Engineer: The target is the universal stress protein UspA related nucleotide-binding protein from Halobacteria.

Target sequence: MEIWTKQIIVPVDSSEQSTKALTYAVEEEPDAELTLIHAYGLDAHAGRGAVVQPTSEAIDASEEQAKEVLAAAQDVAVDAGHDGTIETVAEVGDPEKVITAHAEDVDAVYIGSHGRKGTARVLLGSVAEKVVRRAPVPVTVVK

Starting nanobody, numbered sequentially: QVQLQESGGGLVQPGGSLRLSCAASGTSSRIYSMGWYRQAPGKERELVASIFYGDEINYAESVEGRFTISRDNVKNTLYLQMNSLKPEDTAMYYCRDYSYSSWGQGTQVTVSS

In silico complex, binder last:
């Protein structure tokens, strides 16, 4: 009998916290259809003053960096024993908006409590907080 | 595997208009980050317009004010409205999906009297 396959997303950003969230998600949902999502900005690579009109080269360079983050995350999921499908998605935009938009199409989100800029142990990072408030599906915050 | 199919190209007189479409298939997920590129004979492929999540839109200087990029996220379809066409706009136009890194096969636009 065919069982409905759960679809989950895990936002990733190369941080230790996103890796912990991914590992946890795979341990809890090893058979799920897994989407790894990385939200990024074009400004980090165009960086030479006003960024109103990013060049094709800046777009390509930013996309290349995003692919590296996603490739590393895919390796983490495989090493953790994920048995289901893995899809990677790179999106330009504010992380919480990107994550929330993609969450409309899945059953659950697993997210680290902080990203690369998280510093306070007792505070939930701003992206995770906004995703918890706004996502239309269950969100598991992993510390 | 995301597959992209462009349509809407053709022959048009200077000053005319065309609307290009690019339909994406091969995923049930929405695709937010897409763009149009063009390549004229003997030239490198160049960015024409891009649209990212939250409607962050970029245009090449040569087309700004004349071309409008838009999308339908539900249908995963990208559009390019091209007005005030010039002979310099003659090129093969390609759709690009940044989220899954896919290219279409292209649609020819020819602007000639």
């Amino acid at each position: 009998m065919e069982i409905w396959t759960k679809q989950i997303i895990v936002p990733v950003d190369s941080s230790e916290q996103s890796t912990k969230a991914l590992t946890y998600a795979v341990e809890e949902e090893p058979d799920a259809e897994l989407t790894l999502i990385h939200a990024y900005g074009l400004d980090a690579h165009a960086g030479r003053g006003a960024v109103v009109q990013p060049t094709s080269e800046a777009i390509d360079a930013s996309e290349e960096q995003a692919k590296e983050v996603l490739a590393a995350a895919q390796d983490v999921a495989v090493d953790a024993g994920h048995d289901g499908t893995i899809e990677t998605v790179a999106e330009v935009g504010d992380p919480e908006k990107v994550i929330t938009a993609h969450a409309e199409d899945v059953d659950a989100v697993y997210i680290g409590s902080h990203g690369r800029k998280g510093t306070a142990r007792v505070l939930l990072g701003s992206v995770a907080e906004k995703v918890v408030r706004r996502a239309p599906v269950p969100v598991t915050v992993v510390k | 595997q995301v597959q992209l199919q462009e349509s809407g190209g053709g022959l048009v007189q200077p000053g005319g208009s065309l609307r290009l479409s690019c339909a994406a298939s091969g995923t049930s997920s929405r695709i937010y980050s897409m763009g149009w590129y063009r390549q004229a004979p003997g030239k490198e492929r160049e960015l024409v317009a891009s649209i990212f999540y939250g409607d962050e839109i970029n245009y090449a200087e040569s087309v700004e004010g004349r071309f409008t990029i838009s999308r339908d996220n539900v249908k995963n379809t990208l559009y390019l409205q091209m007005n005030s066409l010039k002979p310099e706009d003659t090129a093969m136009y390609y759709c690009r999906d940044y989220s899954y890194s896919s290219w279409g096969q292209g649609t020819q636009v020819t602007v000639s009297s």

Analyst: All structures and binding changes here come from computer predictions, not measurements.

Engineer: The first trial is S99A, in the binder's CDR3. What happens?

Analyst: It is predicted to be deleterious. Neither version docks reliably, so contacts cannot say why. The start remains the reference, the design each swap is made on and compared with.

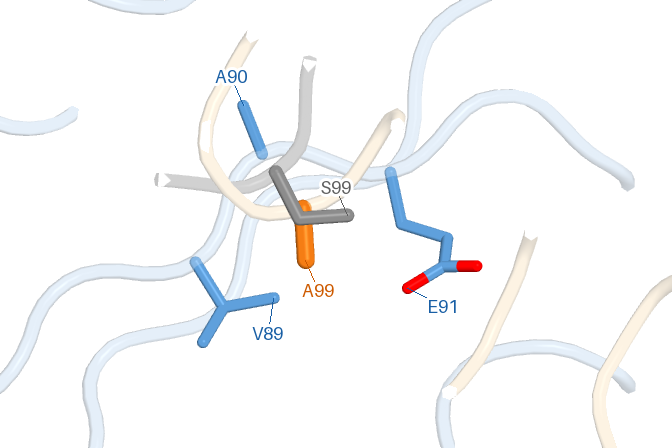
S99A near target Val89, Ala90 and Glu91, with the old side chain gray, the new one orange and target residues blue. Only one of the repeated predictions is pictured each time, with dashes for its possible hydrogen bonds; a bond that most other predictions lack is treated as absent in the text.

Engineer: What about R96N, also in CDR3?

Analyst: That swap is expected to reduce affinity. It removes a positive charge, but the placement is still too uncertain to explain the loss.

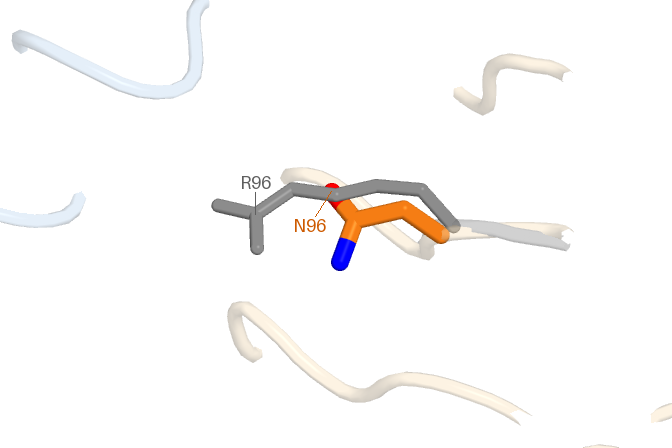
R96N, with the old binder laid onto the new pose and no target residue close enough to draw.

Engineer: And Y53F in CDR2?

Analyst: This is predicted to be beneficial and becomes the reference. A credible pose emerges, with the binder's Phe53 against target Lys97, Val98 and Ala101. That largely nonpolar helix surface probably suits a ring without a hydroxyl.

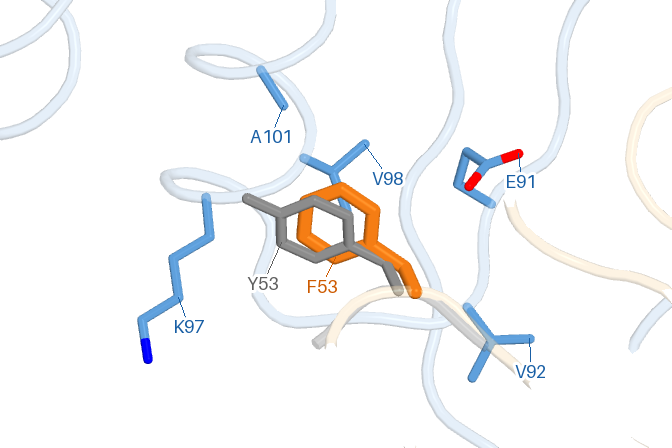
Y53F beside target Lys97, Val98 and Ala101.

Engineer: How does Y100S fare in CDR3?

Analyst: It is predicted to be deleterious. The binder's Tyr100 lies against target Glu87 and Val89. Serine is probably too short to cover that strand, and the docking turns uncertain.

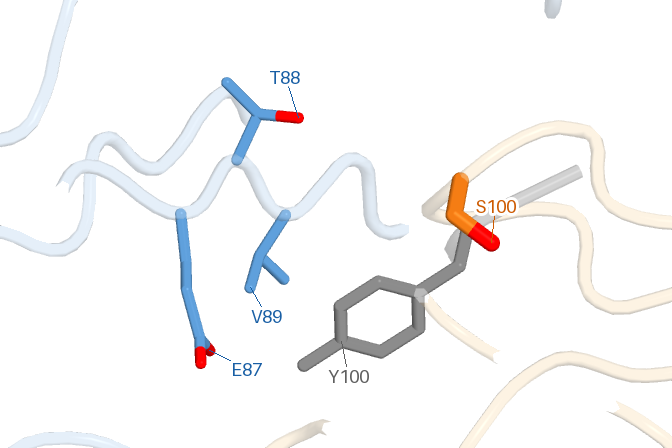
Y100S near target Glu87, Thr88 and Val89.

Engineer: What does F52V do in CDR2?

Analyst: It is expected to reduce affinity sharply. The binder's Phe52 fills a hydrophobic patch of target Leu42, Ile59 and Val92. Valine leaves no dependable pose, perhaps because it lacks the reach.

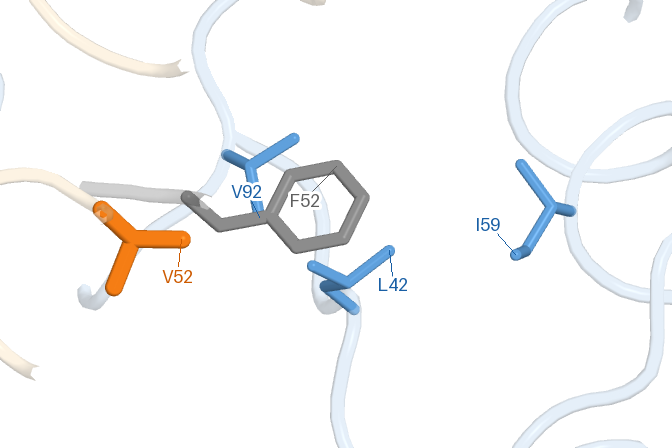
F52V near target Leu42, Ile59 and Val92.

Engineer: And Y100R?

Analyst: This is expected to enhance affinity, so it carries forward. Where tyrosine rested on target Glu87 and Val89, arginine forms a salt bridge with Glu87, suggesting that a long, positive side chain suits this spot. The binder's Arg30 also gains contact with target Asp105.

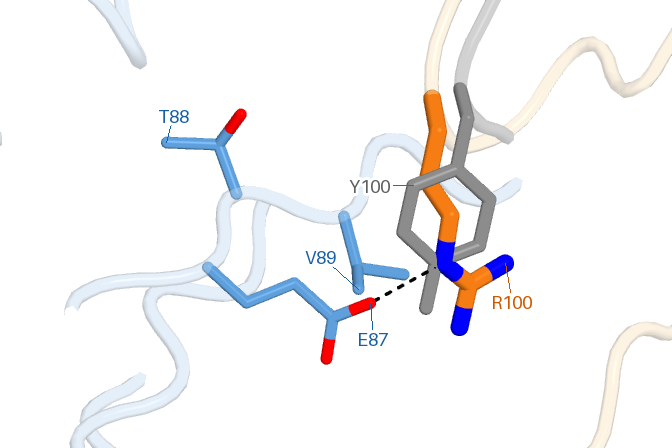
Y100R near target Glu87, Thr88 and Val89.

Engineer: What about Y98R in CDR3?

Analyst: It is predicted to be beneficial and joins the reference. Tyrosine's contact with target Ile59 gives way to salt bridges with Asp60 and Glu63, a plausible source of the gain. The binder's Ser33 picks up a backbone hydrogen bond to target Glu91, and its Arg100 reaches Val89. Meanwhile, binder Ser29, Tyr59 and Arg96 lose polar links to target Glu87, Gln53 and Asp60, respectively.

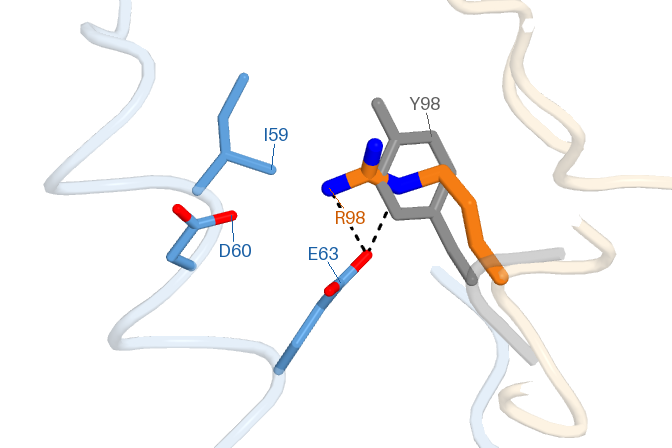
Y98R near target Ile59, Asp60 and Glu63.

Engineer: What happens with F53Y?

Analyst: The reversal is predicted to be strongly deleterious. Tyrosine hydrogen-bonds to the backbone of target Lys97 and still touches Lys97 and Ala101, but loses phenylalanine's contacts with Glu91 and Val98. The binder's Arg30 also loses its salt bridge to target Asp105. Accommodating the hydroxyl seems to cost more than its bond returns.

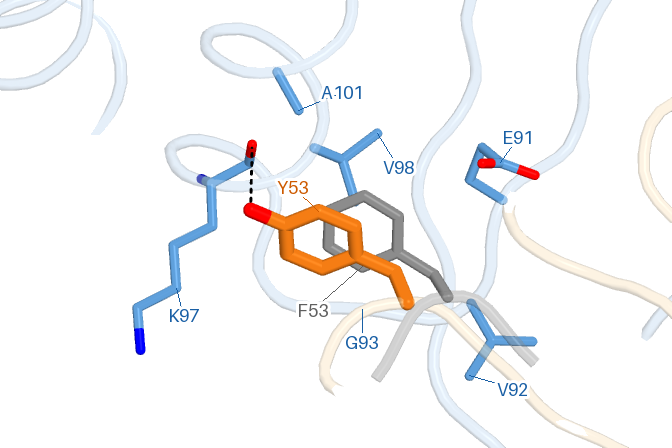
F53Y near target Glu91, Lys97, Val98 and Ala101.

Engineer: And S101E in CDR3?

Analyst: That is predicted to be neutral, and the reference stays. Serine's hydrogen bond to target Lys67 becomes a salt bridge with some packing, apparently an even trade.

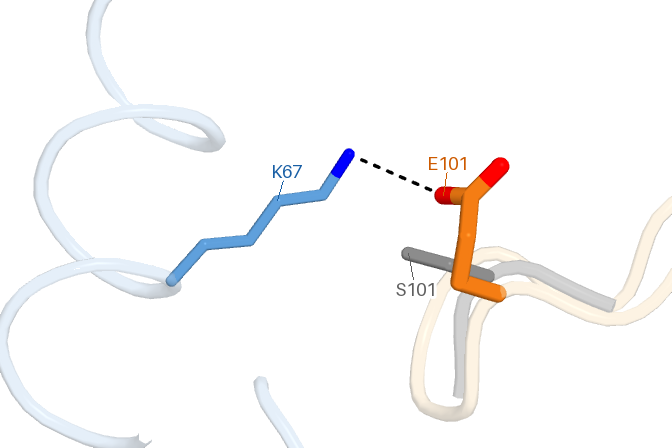
S101E beside target Lys67.

Engineer: How does R30H+F52L+F53Y do, across CDR1 and CDR2?

Analyst: Together they are expected to reduce affinity greatly. No reliable pose remains to support the binder's Arg30 salt bridges to target Glu104 and Asp105, or the packing of its two phenylalanines. F53Y alone could account for this, so the other swaps cannot be judged.

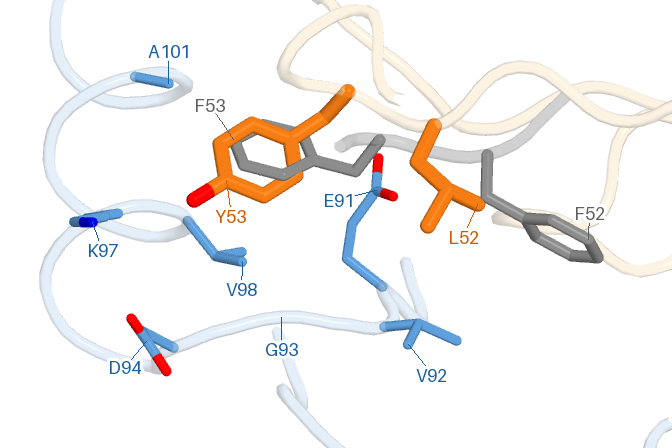
The F53Y and F52L swaps near target Val92, Lys97, Val98 and Ala101.

Engineer: What about F52L alone?

Analyst: It is predicted to be neutral and is not kept. Leucine holds target Val92 but releases Ile59, and the binder's Ser99 loses a hydrogen bond to the backbone of target Ala90. Leucine reaches farther than valine, which may be enough here.

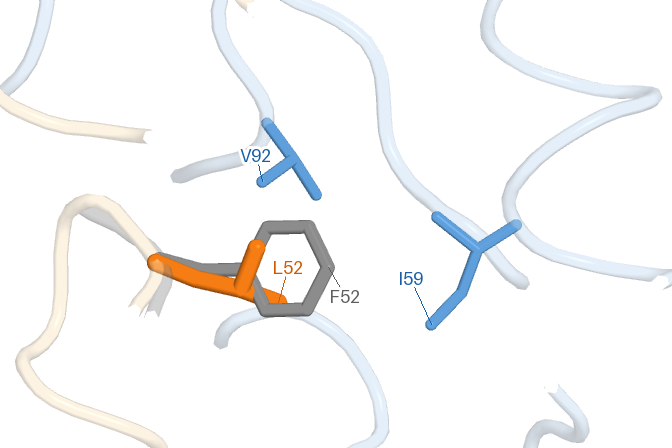
F52L near target Ile59 and Val92.

Engineer: And S28D in CDR1?

Analyst: The swap is predicted to be highly deleterious. Serine only grazes the target, whereas aspartate puts a negative charge near target Asp105. The pose shifts, probably through repulsion. The binder's Arg100 loses target Glu87, and its Ser99 loses a hydrogen bond to Ala90.

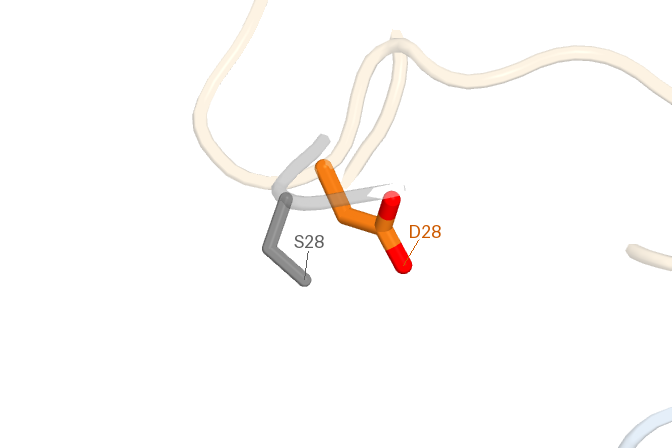
S28D, with the old binder laid onto the new pose and no target residue close enough to draw.

Engineer: What comes of S28G+F53S+S99R, spanning all three loops?

Analyst: The set is expected to reduce affinity steeply, and the docking becomes unreliable. It removes the binder's Phe53 ring from the helix and puts a bulky arginine where Ser99 hydrogen-bonds to target Ala90 and Glu91. Either could matter, as could the flexible glycine.

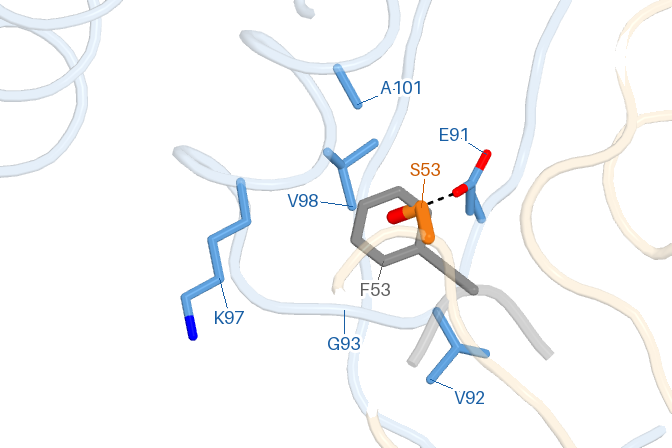
The F53S swap near target Glu91, Lys97, Val98 and Ala101.

Engineer: How about R100I?

Analyst: It is predicted to be strongly deleterious, with no trustworthy pose. Arginine lies along target Val89 and pairs with Glu87. Isoleucine, like serine, is shorter than tyrosine or arginine, and it offers Glu87 no polar partner, which may explain the loss.

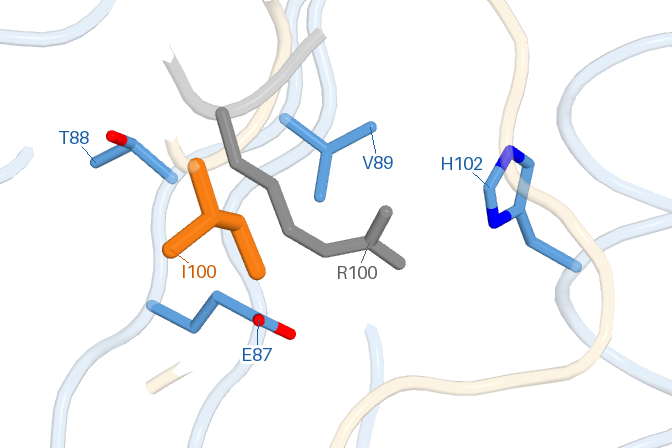
R100I, laid onto the earlier design's pose, near target Glu87, Val89 and His102.

Engineer: And N58W in CDR2?

Analyst: This is expected to enhance affinity and becomes the reference. Asparagine merely brushes target Ile59, while tryptophan spreads over Gln53, Ser56 and Ile59 and hydrogen-bonds to the Pro54 backbone. The broad ring probably uses surface that was left uncovered. Binder Tyr37, Leu47 and Phe52 gain contacts with target Asp60, Ser56 and Leu42, respectively, though binder Arg30 loses its salt bridge to Asp105 and Ser33 its backbone bond to Glu91.

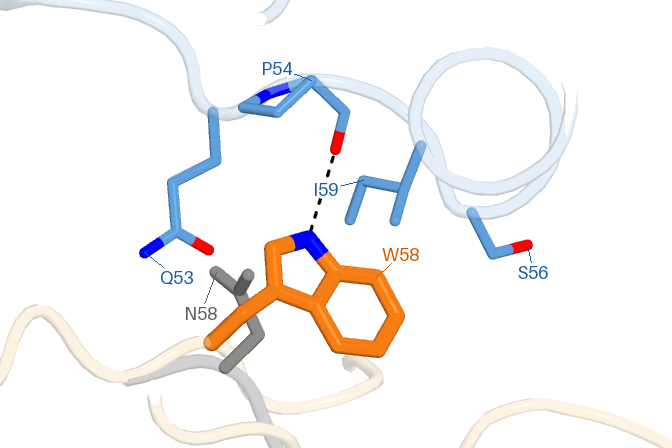
N58W near target Gln53, Pro54, Ser56 and Ile59.

Engineer: What about S29A+S99A+S101D, in CDR1 and CDR3?

Analyst: The combination is predicted to be beneficial, and all three carry forward. The binder's Ala29 sits against target Asp105, which serine hardly reached. Its Ala99 gives up serine's side-chain hydrogen bonds but keeps the backbone pairing with target Ala90. Its Asp101 trades a hydrogen bond to target Glu63 for a salt bridge with Lys67. Binder Tyr37 and Leu47 lose their new contacts, and Phe52 leaves target Ile59.

No single swap can take the credit. S99A alone was unfavorable in the starting design, so its effect may depend on context.

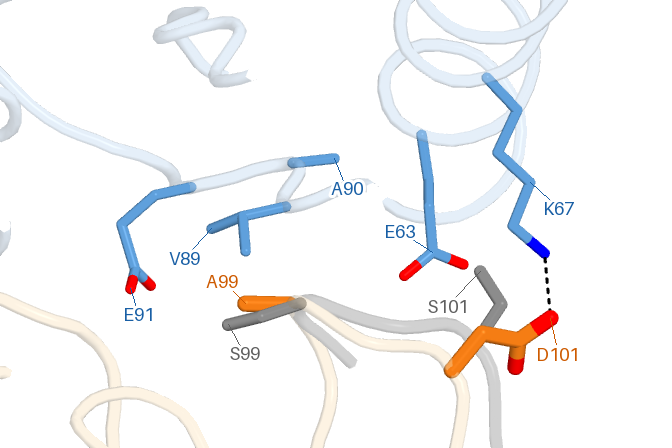
The S99A and S101D swaps near target Glu63, Lys67, Ala90 and Glu91.

Engineer: And F52R+F53W+Y59F in CDR2?

Analyst: That is expected to reduce affinity severely, leaving no convincing pose. It brings a charge to target Leu42 and Val92 and a larger ring to the Val98 and Ala101 site, both plausible causes. The binder's Tyr59 binds target Gln53 through a backbone hydrogen bond, so its hydroxyl may matter less, but the effects cannot be separated.

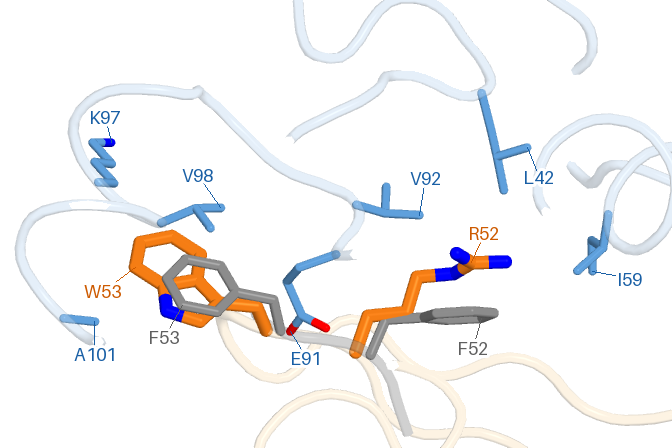
The F53W and F52R swaps near target Leu42, Val92, Val98 and Ala101.

Engineer: Which design is best overall?

Analyst: The one with S29A+Y53F+N58W+Y98R+S99A+R100 in place, where Arg100 comes from Y100R, together with S101D. Its interface is confidently modelled, and it is expected to bind far better than the start.

Final sequence: QVQLQESGGGLVQPGGSLRLSCAASGTSARIYSMGWYRQAPGKERELVASIFFGDEIWYAESVEGRFTISRDNVKNTLYLQMNSLKPEDTAMYYCRDRARDSWGQGTQVTVSS

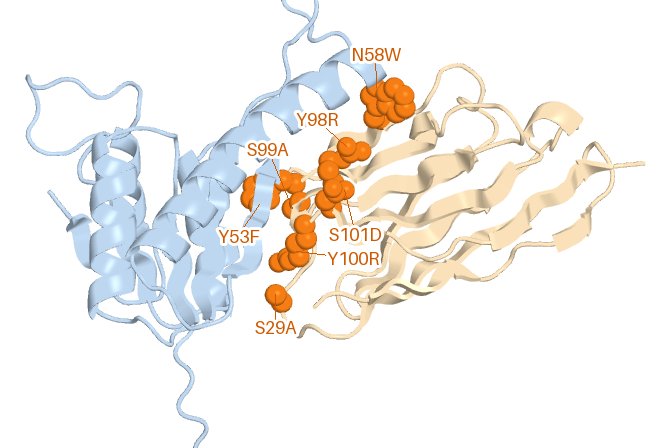
The whole final complex, with the target pale blue, the binder pale orange and side chains that differ from the start as orange spheres.

Engineer: So what does this target want from a binder?

Analyst: The predictions favor large, mostly nonpolar side chains in CDR2. That means phenylalanine at binder position 53 against target Lys97, Val98 and Ala101, phenylalanine or leucine at 52 over Val92, and tryptophan at 58 across Gln53, Pro54, Ser56 and Ile59.

In CDR3 they favor matched charges, with binder Arg96 and Arg98 facing target Glu63 and Arg100 facing Glu87. A small residue at binder 99 accompanies backbone pairing with target Ala90. An acid at binder 101 can meet target Lys67, though that alone shows no predicted gain.

They disfavor tyrosine at binder 53, valine at 52, serine or isoleucine at 100, and a negative charge at 28, close to the target's Asp105.